# Shaping a nanobody against ribosomal protein uL23

The target was large ribosomal subunit protein uL23: MDIHRVLVKPTITEKSTLLQESGKYTFQIALGANKVEVKQAVETNFGVTVLDVNITKLRGKKKRYGPRIKQRPDIKKAVVTLQQGDRINLVEGL

The starting nanobody, numbered sequentially like the target: QVQLVESGGGLVQPGGSLRLSCAASGFTFEDSPMTWVRQAPGKGPEWIAVINMKGKVYRTDSTKGRFTISRDNAKNTLYLQMTSLKPEDTALYYCAKKSPFYYGFDYRGPGTQVTVSS

This is the structural model for those sequences.
Amino acid sequence: MDIHRVLVKPTITEKSTLLQESGKYTFQIALGANKVEVKQAVETNFGVTVLDVNITKLRGKKKRYGPRIKQRPDIKKAVVTLQQGDRINLVEGL
Amino acid sequence: QVQLVESGGGLVQPGGSLRLSCAASGFTFEDSPMTWVRQAPGKGPEWIAVINMKGKVYRTDSTKGRFTISRDNAKNTLYLQMTSLKPEDTALYYCAKKSPFYYGFDYRGPGTQVTVSS
């Protein structure tokens, strides 16, 4: 997979922000991305060393809108663990 | 304001070499990964190589190692050394400051034309 298509966006929540204090960062990733591709993308884009990648797929839920049922798209997330001393600033201005 | 300006393109015979340069300004160059992309006539953009802030390189397989990306942070300049050029390498070559995220905003230069003709 093209390294530029692996990371979709950062996941910024209270939980993910607390995890950053222990060197763990959370991203939404492409559905076809694997651990190796995530490691390469994070290391290349942010200049850090990734020690571990944990991937979770979140299934889209079905919701009723009157007589219709809609399903939200599936989402894939990765929690990456960085080498001690490495940091990513996910809230810095674009 | 981010600005990227490429130079060094031109007409070259097959088997020849060129060194492309990209002058960067308006951002902290040394803290940013940088990318070379090419676009041949009638085709979509094809990324060639990325060099990150630590000097790590990731390259496309299509150039078979004939192209070497490098950077000089003191001069805010990105380079692409091209060797053993082939007619299929004919394209507009541009440098880019790409978002780490797929739908993020990218910056690119106007590009420099490379034409390989026998």

All structures and binding outcomes here were predicted by a model, and none was measured in an experiment.

## CDR3, from position 98 to 101

The first mutant carried K98H, replacing a CDR3 lysine that rested against target H4. Interaction with the target was predicted to be strongly disfavoured relative to the parent sequence, meaning the best design so far. The histidine left H4 and hydrogen-bonded to target N45, while binder W47 picked up target I3. The new contacts apparently could not make up for the long, flexible lysine.

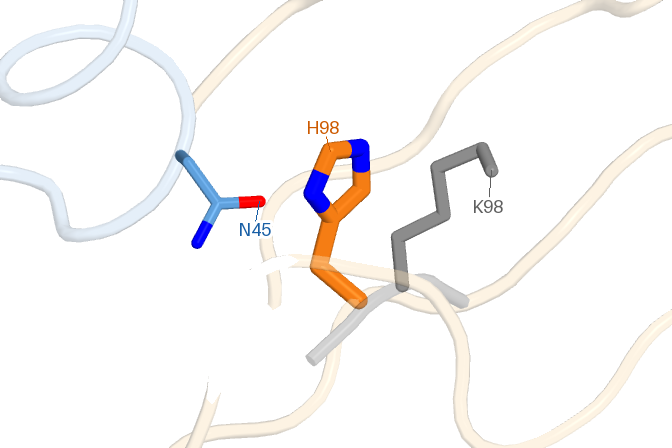
K98H near target N45, with the old binder laid onto the new pose (old side chain gray, new orange, target blue). Here and below, any dashes link polar atoms that lie close in one sampled model; the discussion ignores those that don't recur across predictions.

P100L+F101Y changed a proline that touched target N45 and F46, and a phenylalanine nestled among target L7, V8, K9, P10 and F27. Predicted target engagement fell far below that of the parent sequence. The model could not place this mutant reliably. Losing proline's rigidity or adding a hydroxyl to a largely nonpolar site could each have been responsible.

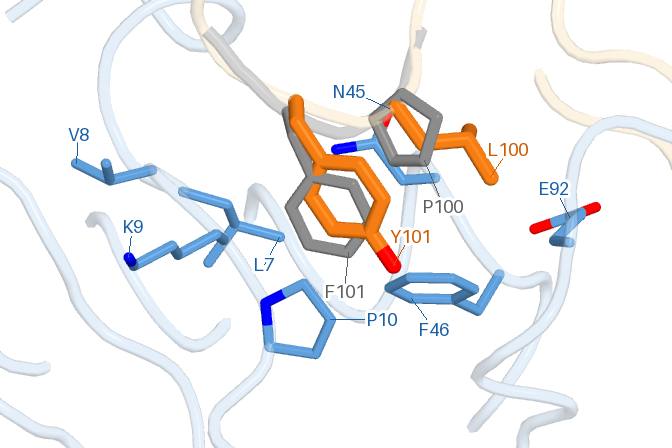
P100L+F101Y with target L7 to P10, N45 and F46.

## CDR2 and the end of the target helix

N52S shortened a CDR2 asparagine that hydrogen-bonded to the backbone of target E43 and lay against T44. The modelled interface became much weaker. No dependable pose emerged, but serine may simply have been too short to reach the backbone as the amide had.

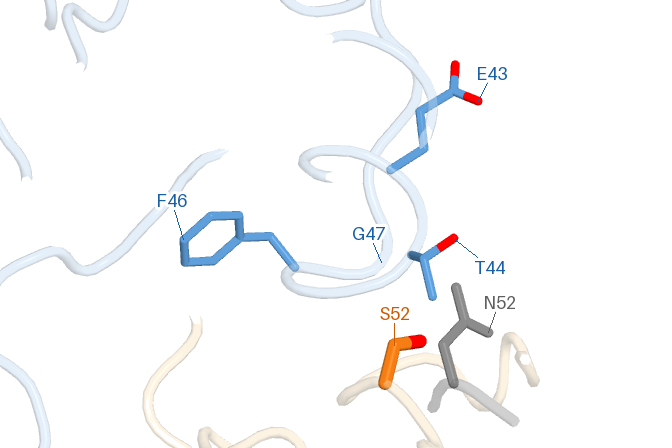
N52S with target E43, T44, F46 and G47.

M53R+K98H combined an arginine in place of the methionine on target F46 and G47 with a histidine in place of the lysine on target H4. The pair was predicted to weaken binding greatly, and its position on the target was uncertain. Since K98H had been costly alone, this said little about the arginine.

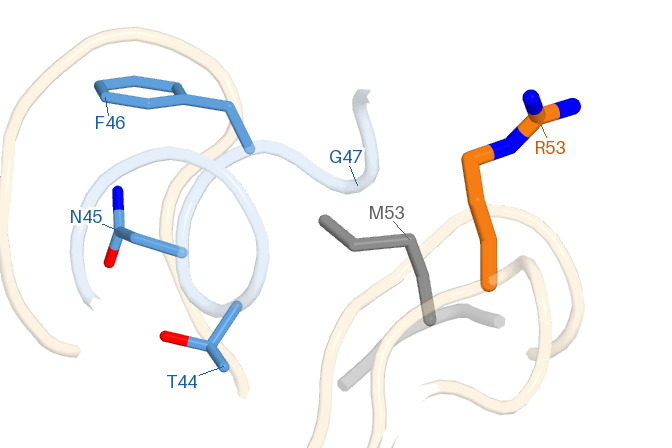
M53R beside target T44 to G47.

M53I+P100I put isoleucine at two positions that touched target F46, with M53 also reaching G47 and P100 reaching N45. The computed interaction was heavily disfavoured, leaving no trustworthy contacts to inspect. Both side chains remained nonpolar, which suggested that shape or loop geometry mattered for at least one of them.

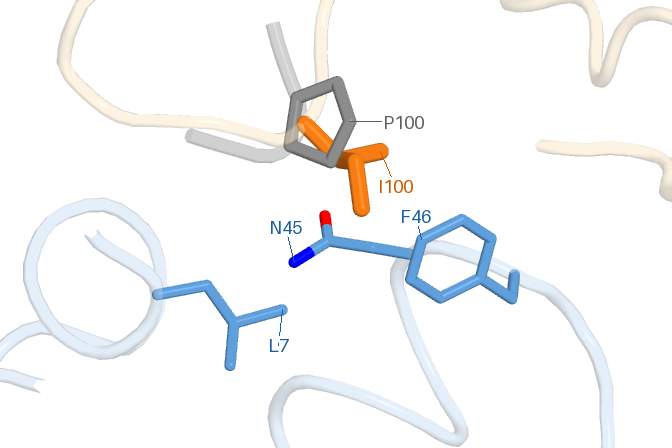
P100I with target L7, N45 and F46.

## Between target H4 and the helix

T35R+K98Y placed bulkier residues around target H4, which the CDR1 threonine only grazed and the lysine leaned on. Predicted engagement was sharply reduced relative to the parent sequence. The model settled on no clear arrangement, so crowding around H4 was only a possible explanation.

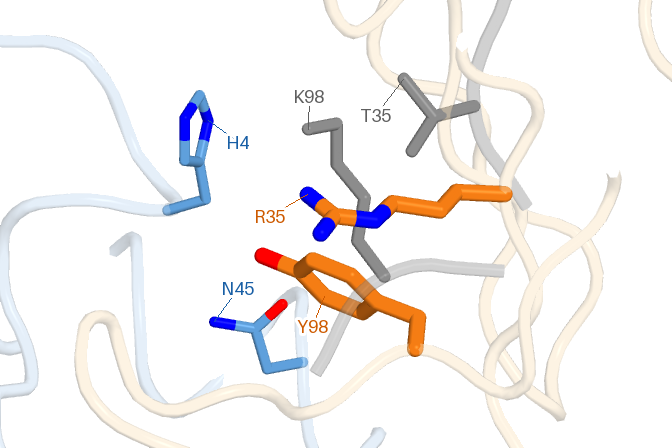
T35R+K98Y with target H4 and N45.

M53R+K98Y added a charge where methionine had met target F46 and G47, and removed one where lysine had met target H4. The interface was predicted to become far weaker. Without a reliable pose, the effects of the arginine and the tyrosine could not be explained or separated.

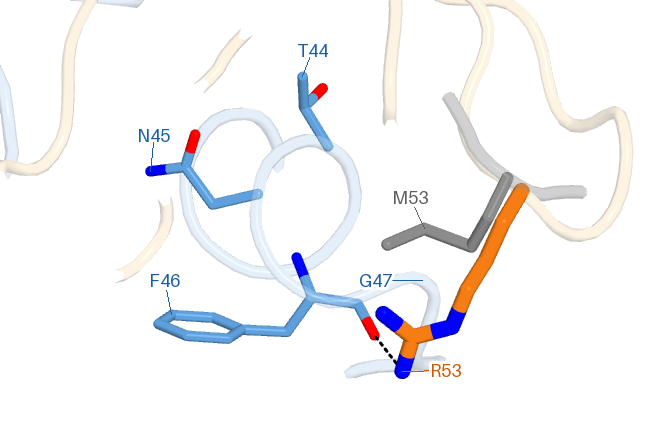
M53R, from M53R+K98Y, with target T44 to G47.

K56A+K98H replaced two binder lysines, the first in a salt bridge with target E43 and the second against target H4. Computed binding weakened severely, and the geometry was unresolved. Alanine cannot form a salt bridge, but K98H could have accounted for the drop by itself.

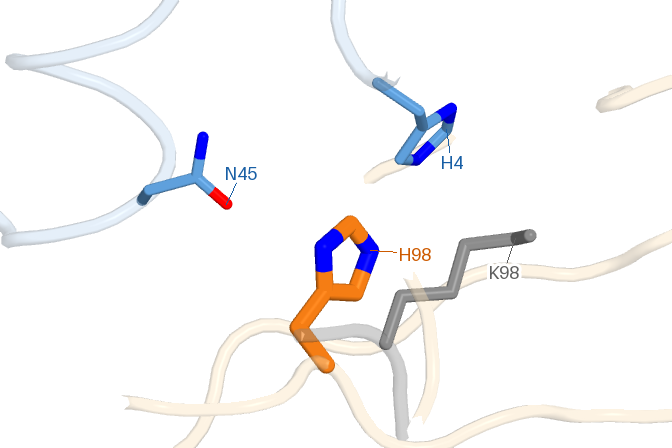
K98H near target H4 and N45, with the mutant laid onto the earlier pose.

## Position 58 and target I3

Y58T exchanged a CDR2 tyrosine lying on target I3 for a small, polar residue. Interaction was predicted to be strongly disfavoured. The model offered no convincing placement; threonine probably lacked the reach and nonpolar surface to cover the isoleucine.

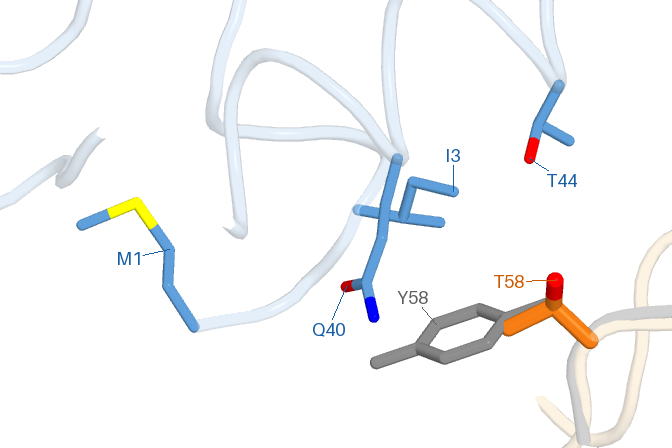
Y58T with target M1, I3, Q40 and T44, with the mutant laid onto the earlier pose.

Y58L+Y103T, still made from the starting design, replaced that same tyrosine on target I3 and a CDR3 tyrosine that just brushed target V8. Predicted engagement improved, and this mutant became the parent sequence.

L58 kept target I3 and added Q40 and T44. T103 settled against target V8 and hydrogen-bonded to its backbone through both main chain and side chain. Elsewhere, binder T35 closed in on target H4, and binder F101 gained target F46. Leucine plausibly supplied nonpolar bulk that threonine had lacked at 58, while a smaller residue at 103 may have let CDR3 approach the target strand. Neither replacement was tried alone, so the gain belonged to the pair.

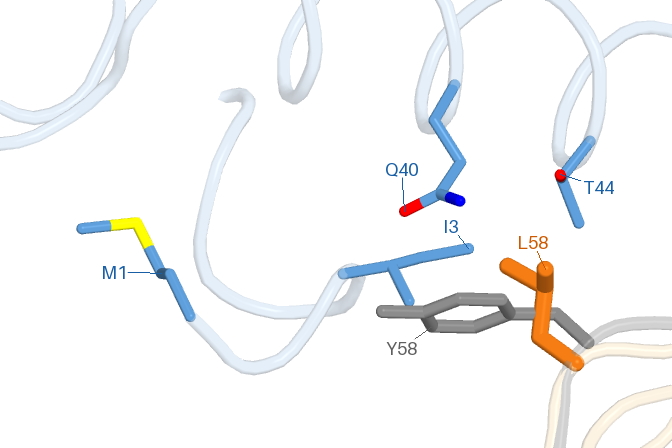
Y58L with target M1, I3, Q40 and T44.

## The loops facing target H4, N45 and F46

K98T+Y102W changed the lysine on target H4 and a tyrosine that lay against target R5, hydrogen-bonded to it, and paired its backbone with target L7. The modelled interface became much weaker than that of the new parent sequence. Both new residues touched H4, and W102 kept the L7 backbone bond and R5 packing. However, the hydrogen bond to R5 disappeared, as did all of binder T103's contacts with target V8. The replacements may have shifted the loop away from the strand.

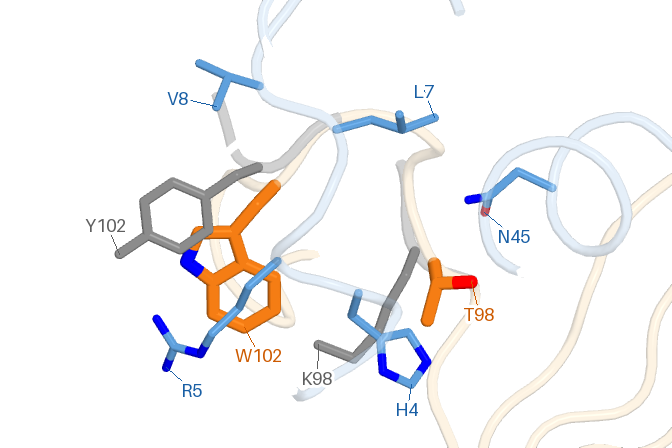
K98T+Y102W with target H4, R5, L7, V8 and N45.

P33Y+K56R replaced the CDR1 proline on target N45 and the lysine paired with target E43. It was predicted to weaken binding by a wide margin. Y33 hydrogen-bonded to target H4 and N45, but R56 found no lasting partner despite keeping the positive charge. Binder T35 lost its hydrogen bond and packing with H4, and binder W47 lost its packing on target D2. The large tyrosine may have won its contacts at its neighbours' expense.

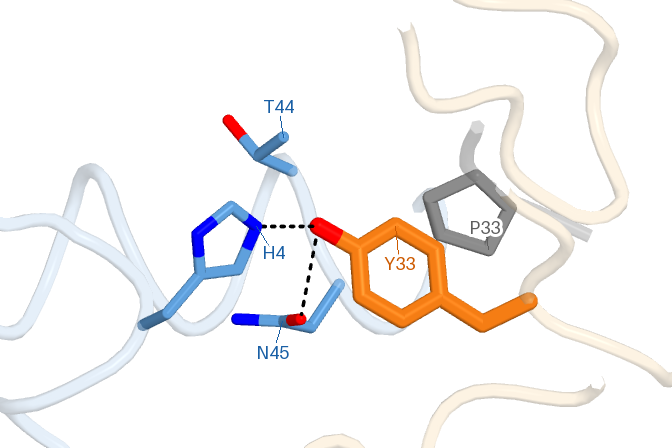
P33Y with target H4, T44 and N45.

K98R+F101L kept a positive charge at the position facing target H4, and a nonpolar residue at the one facing target L7 to P10, F27 and F46. The predicted interaction was heavily disfavoured. The nanobody adopted a different pose, with R98 on target N45 and L101 only skimming target V8. Preserving chemical class was apparently not enough to preserve the fit.

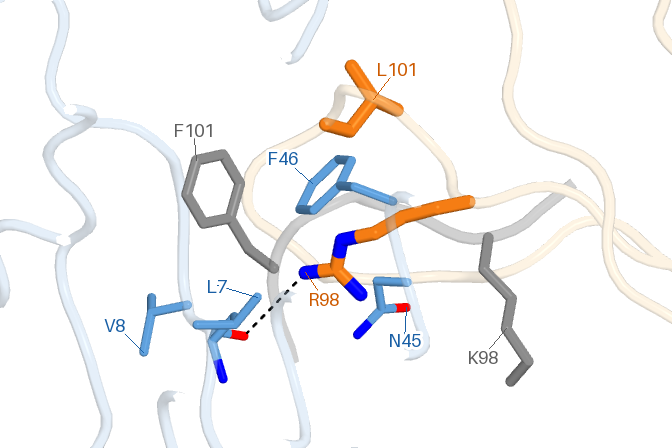
K98R+F101L with target L7, V8, N45 and F46, with the old binder laid onto the new pose.

M53T changed only the methionine lying across target F46 and G47. Computed engagement dropped far below that of the parent sequence. No pose was reliable, but a short, branched, polar side chain probably could not follow the end of the helix as flexible methionine had.

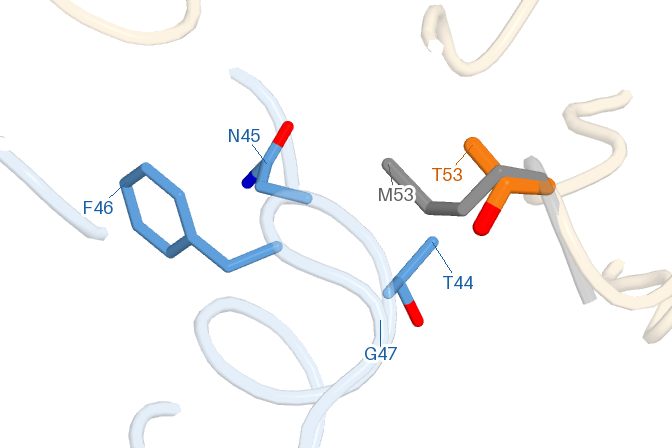
M53T with target T44 to G47, with the mutant laid onto the earlier pose.

## CDR3 along the target strand

F101L+Y102W shrank the residue seated among target L7 to P10, F27 and F46, and enlarged its neighbour on target R5 and L7. The interface was predicted to become far weaker. L101 moved to target N45 and F46, while W102 took over target V8, K9 and P10. Binder P100 lost N45, and binder T103 lost its hydrogen bonds to V8. The loop seemed to have slipped by one residue, perhaps drawing tryptophan toward the site that phenylalanine had vacated.

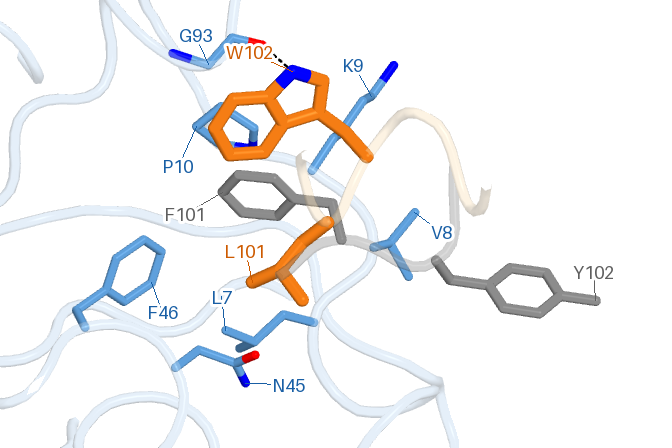
F101L+Y102W with target L7 to P10, N45 and F46.

Y102L replaced just the tyrosine that packed against and hydrogen-bonded to target R5 while pairing with the backbone of target L7. It was predicted to strengthen binding and joined Y58L+Y103T in the parent sequence. Leucine gave up the hydrogen bond to R5 but kept the other contacts, and it added both packing and a backbone hydrogen bond with target V8. A compact nonpolar side chain may have let the loop lie closer along the strand.

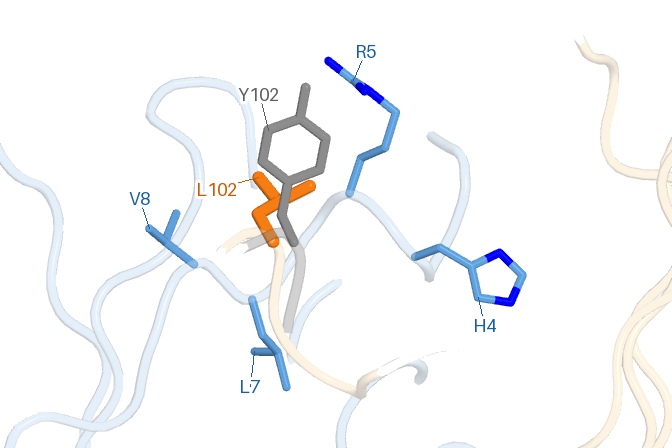
Y102L with target H4, R5, L7 and V8.

K98L+F101I put aliphatic residues in place of the lysine on target H4 and the ring between the target strand, F27 and F46. Interaction was predicted to be strongly disfavoured against the updated parent sequence. The complex was too uncertain to interpret, and losing either the charge or the ring could have mattered.

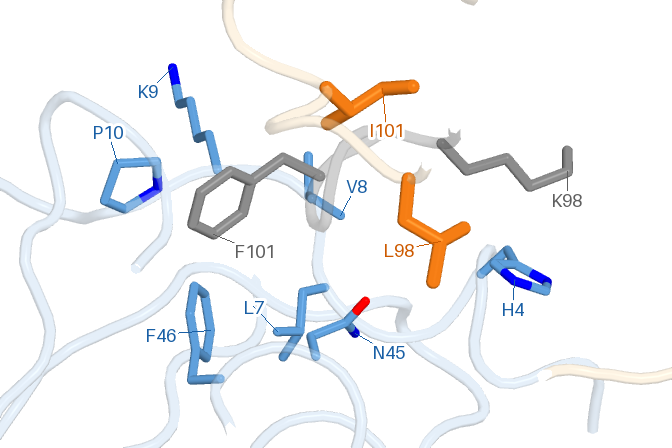
K98L+F101I with target H4, L7 to P10, N45 and F46, with the mutant laid onto the earlier pose.

P100I+F101I replaced that same phenylalanine along with the proline on target N45 and F46. Modelled engagement was greatly reduced relative to the parent sequence. The pose changed, leaving I100 in faint contact with target P10, L90 and E92, and I101 against target L94. Two consecutive beta-branched residues may have been unable to reproduce the loop's original shape.

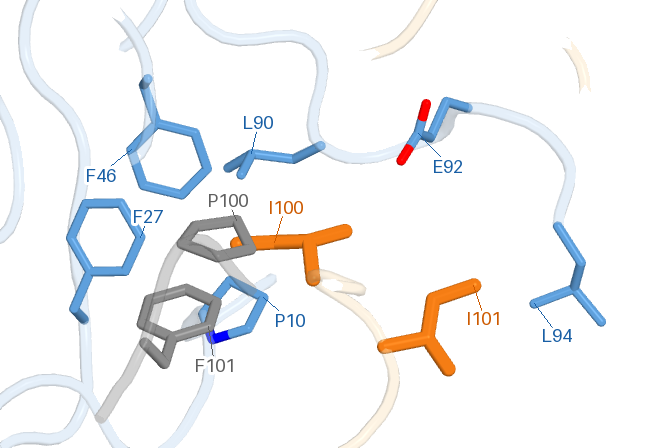
P100I+F101I with target P10, F27, F46, L90, E92 and L94, with the old binder laid onto the new pose.

## The whole interface

The best design carried Y58L+Y102L+Y103T. It was predicted to bind far better than the starting nanobody, with a confidently modelled interface.

Its sequence: QVQLVESGGGLVQPGGSLRLSCAASGFTFEDSPMTWVRQAPGKGPEWIAVINMKGKVLRTDSTKGRFTISRDNAKNTLYLQMTSLKPEDTALYYCAKKSPFLTGFDYRGPGTQVTVSS

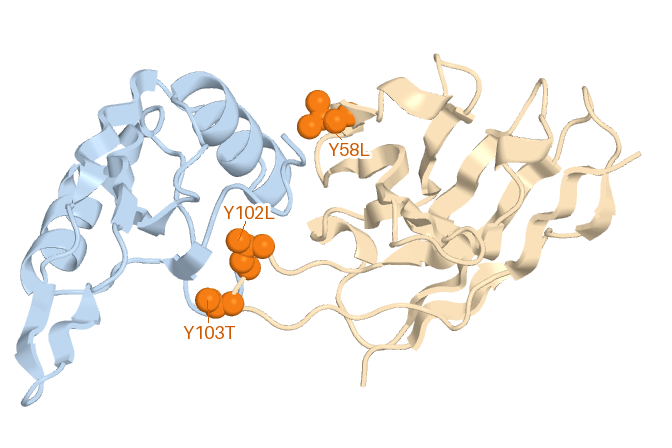
The final complex, with the target pale blue, the binder pale orange and the side chains from Y58L+Y102L+Y103T as orange spheres.

The predictions favoured a CDR3 that paired its backbone with target L7 and V8 and seated F101 among target L7 to P10, F27 and F46. Leucine at 102 and threonine at 103 suited that arrangement, supported by a rigid P100 on target N45 and F46 and a long K98 on target H4. Every mutant that altered binder position 98, 100 or 101 fared much worse, although only K98H was tested alone.

Along the target helix, the model favoured a CDR2 with an amide at 52 to bond to the backbone of target E43 and T44, a flexible methionine at 53 over target F46 and G47, and a lysine at 56 paired with E43. Leucine at 58 bridged target I3, Q40 and T44. In CDR1, the small P33 and T35 remained against target N45 and H4, respectively.

The predictions argued against short polar residues at binder positions 52, 53 and 58, and against the combinations that added bulk near target H4 or removed the phenylalanine at 101. New side-chain hydrogen bonds were no guarantee of progress. The favoured mutants kept the existing anchors in place while extending nonpolar packing and backbone pairing beside them.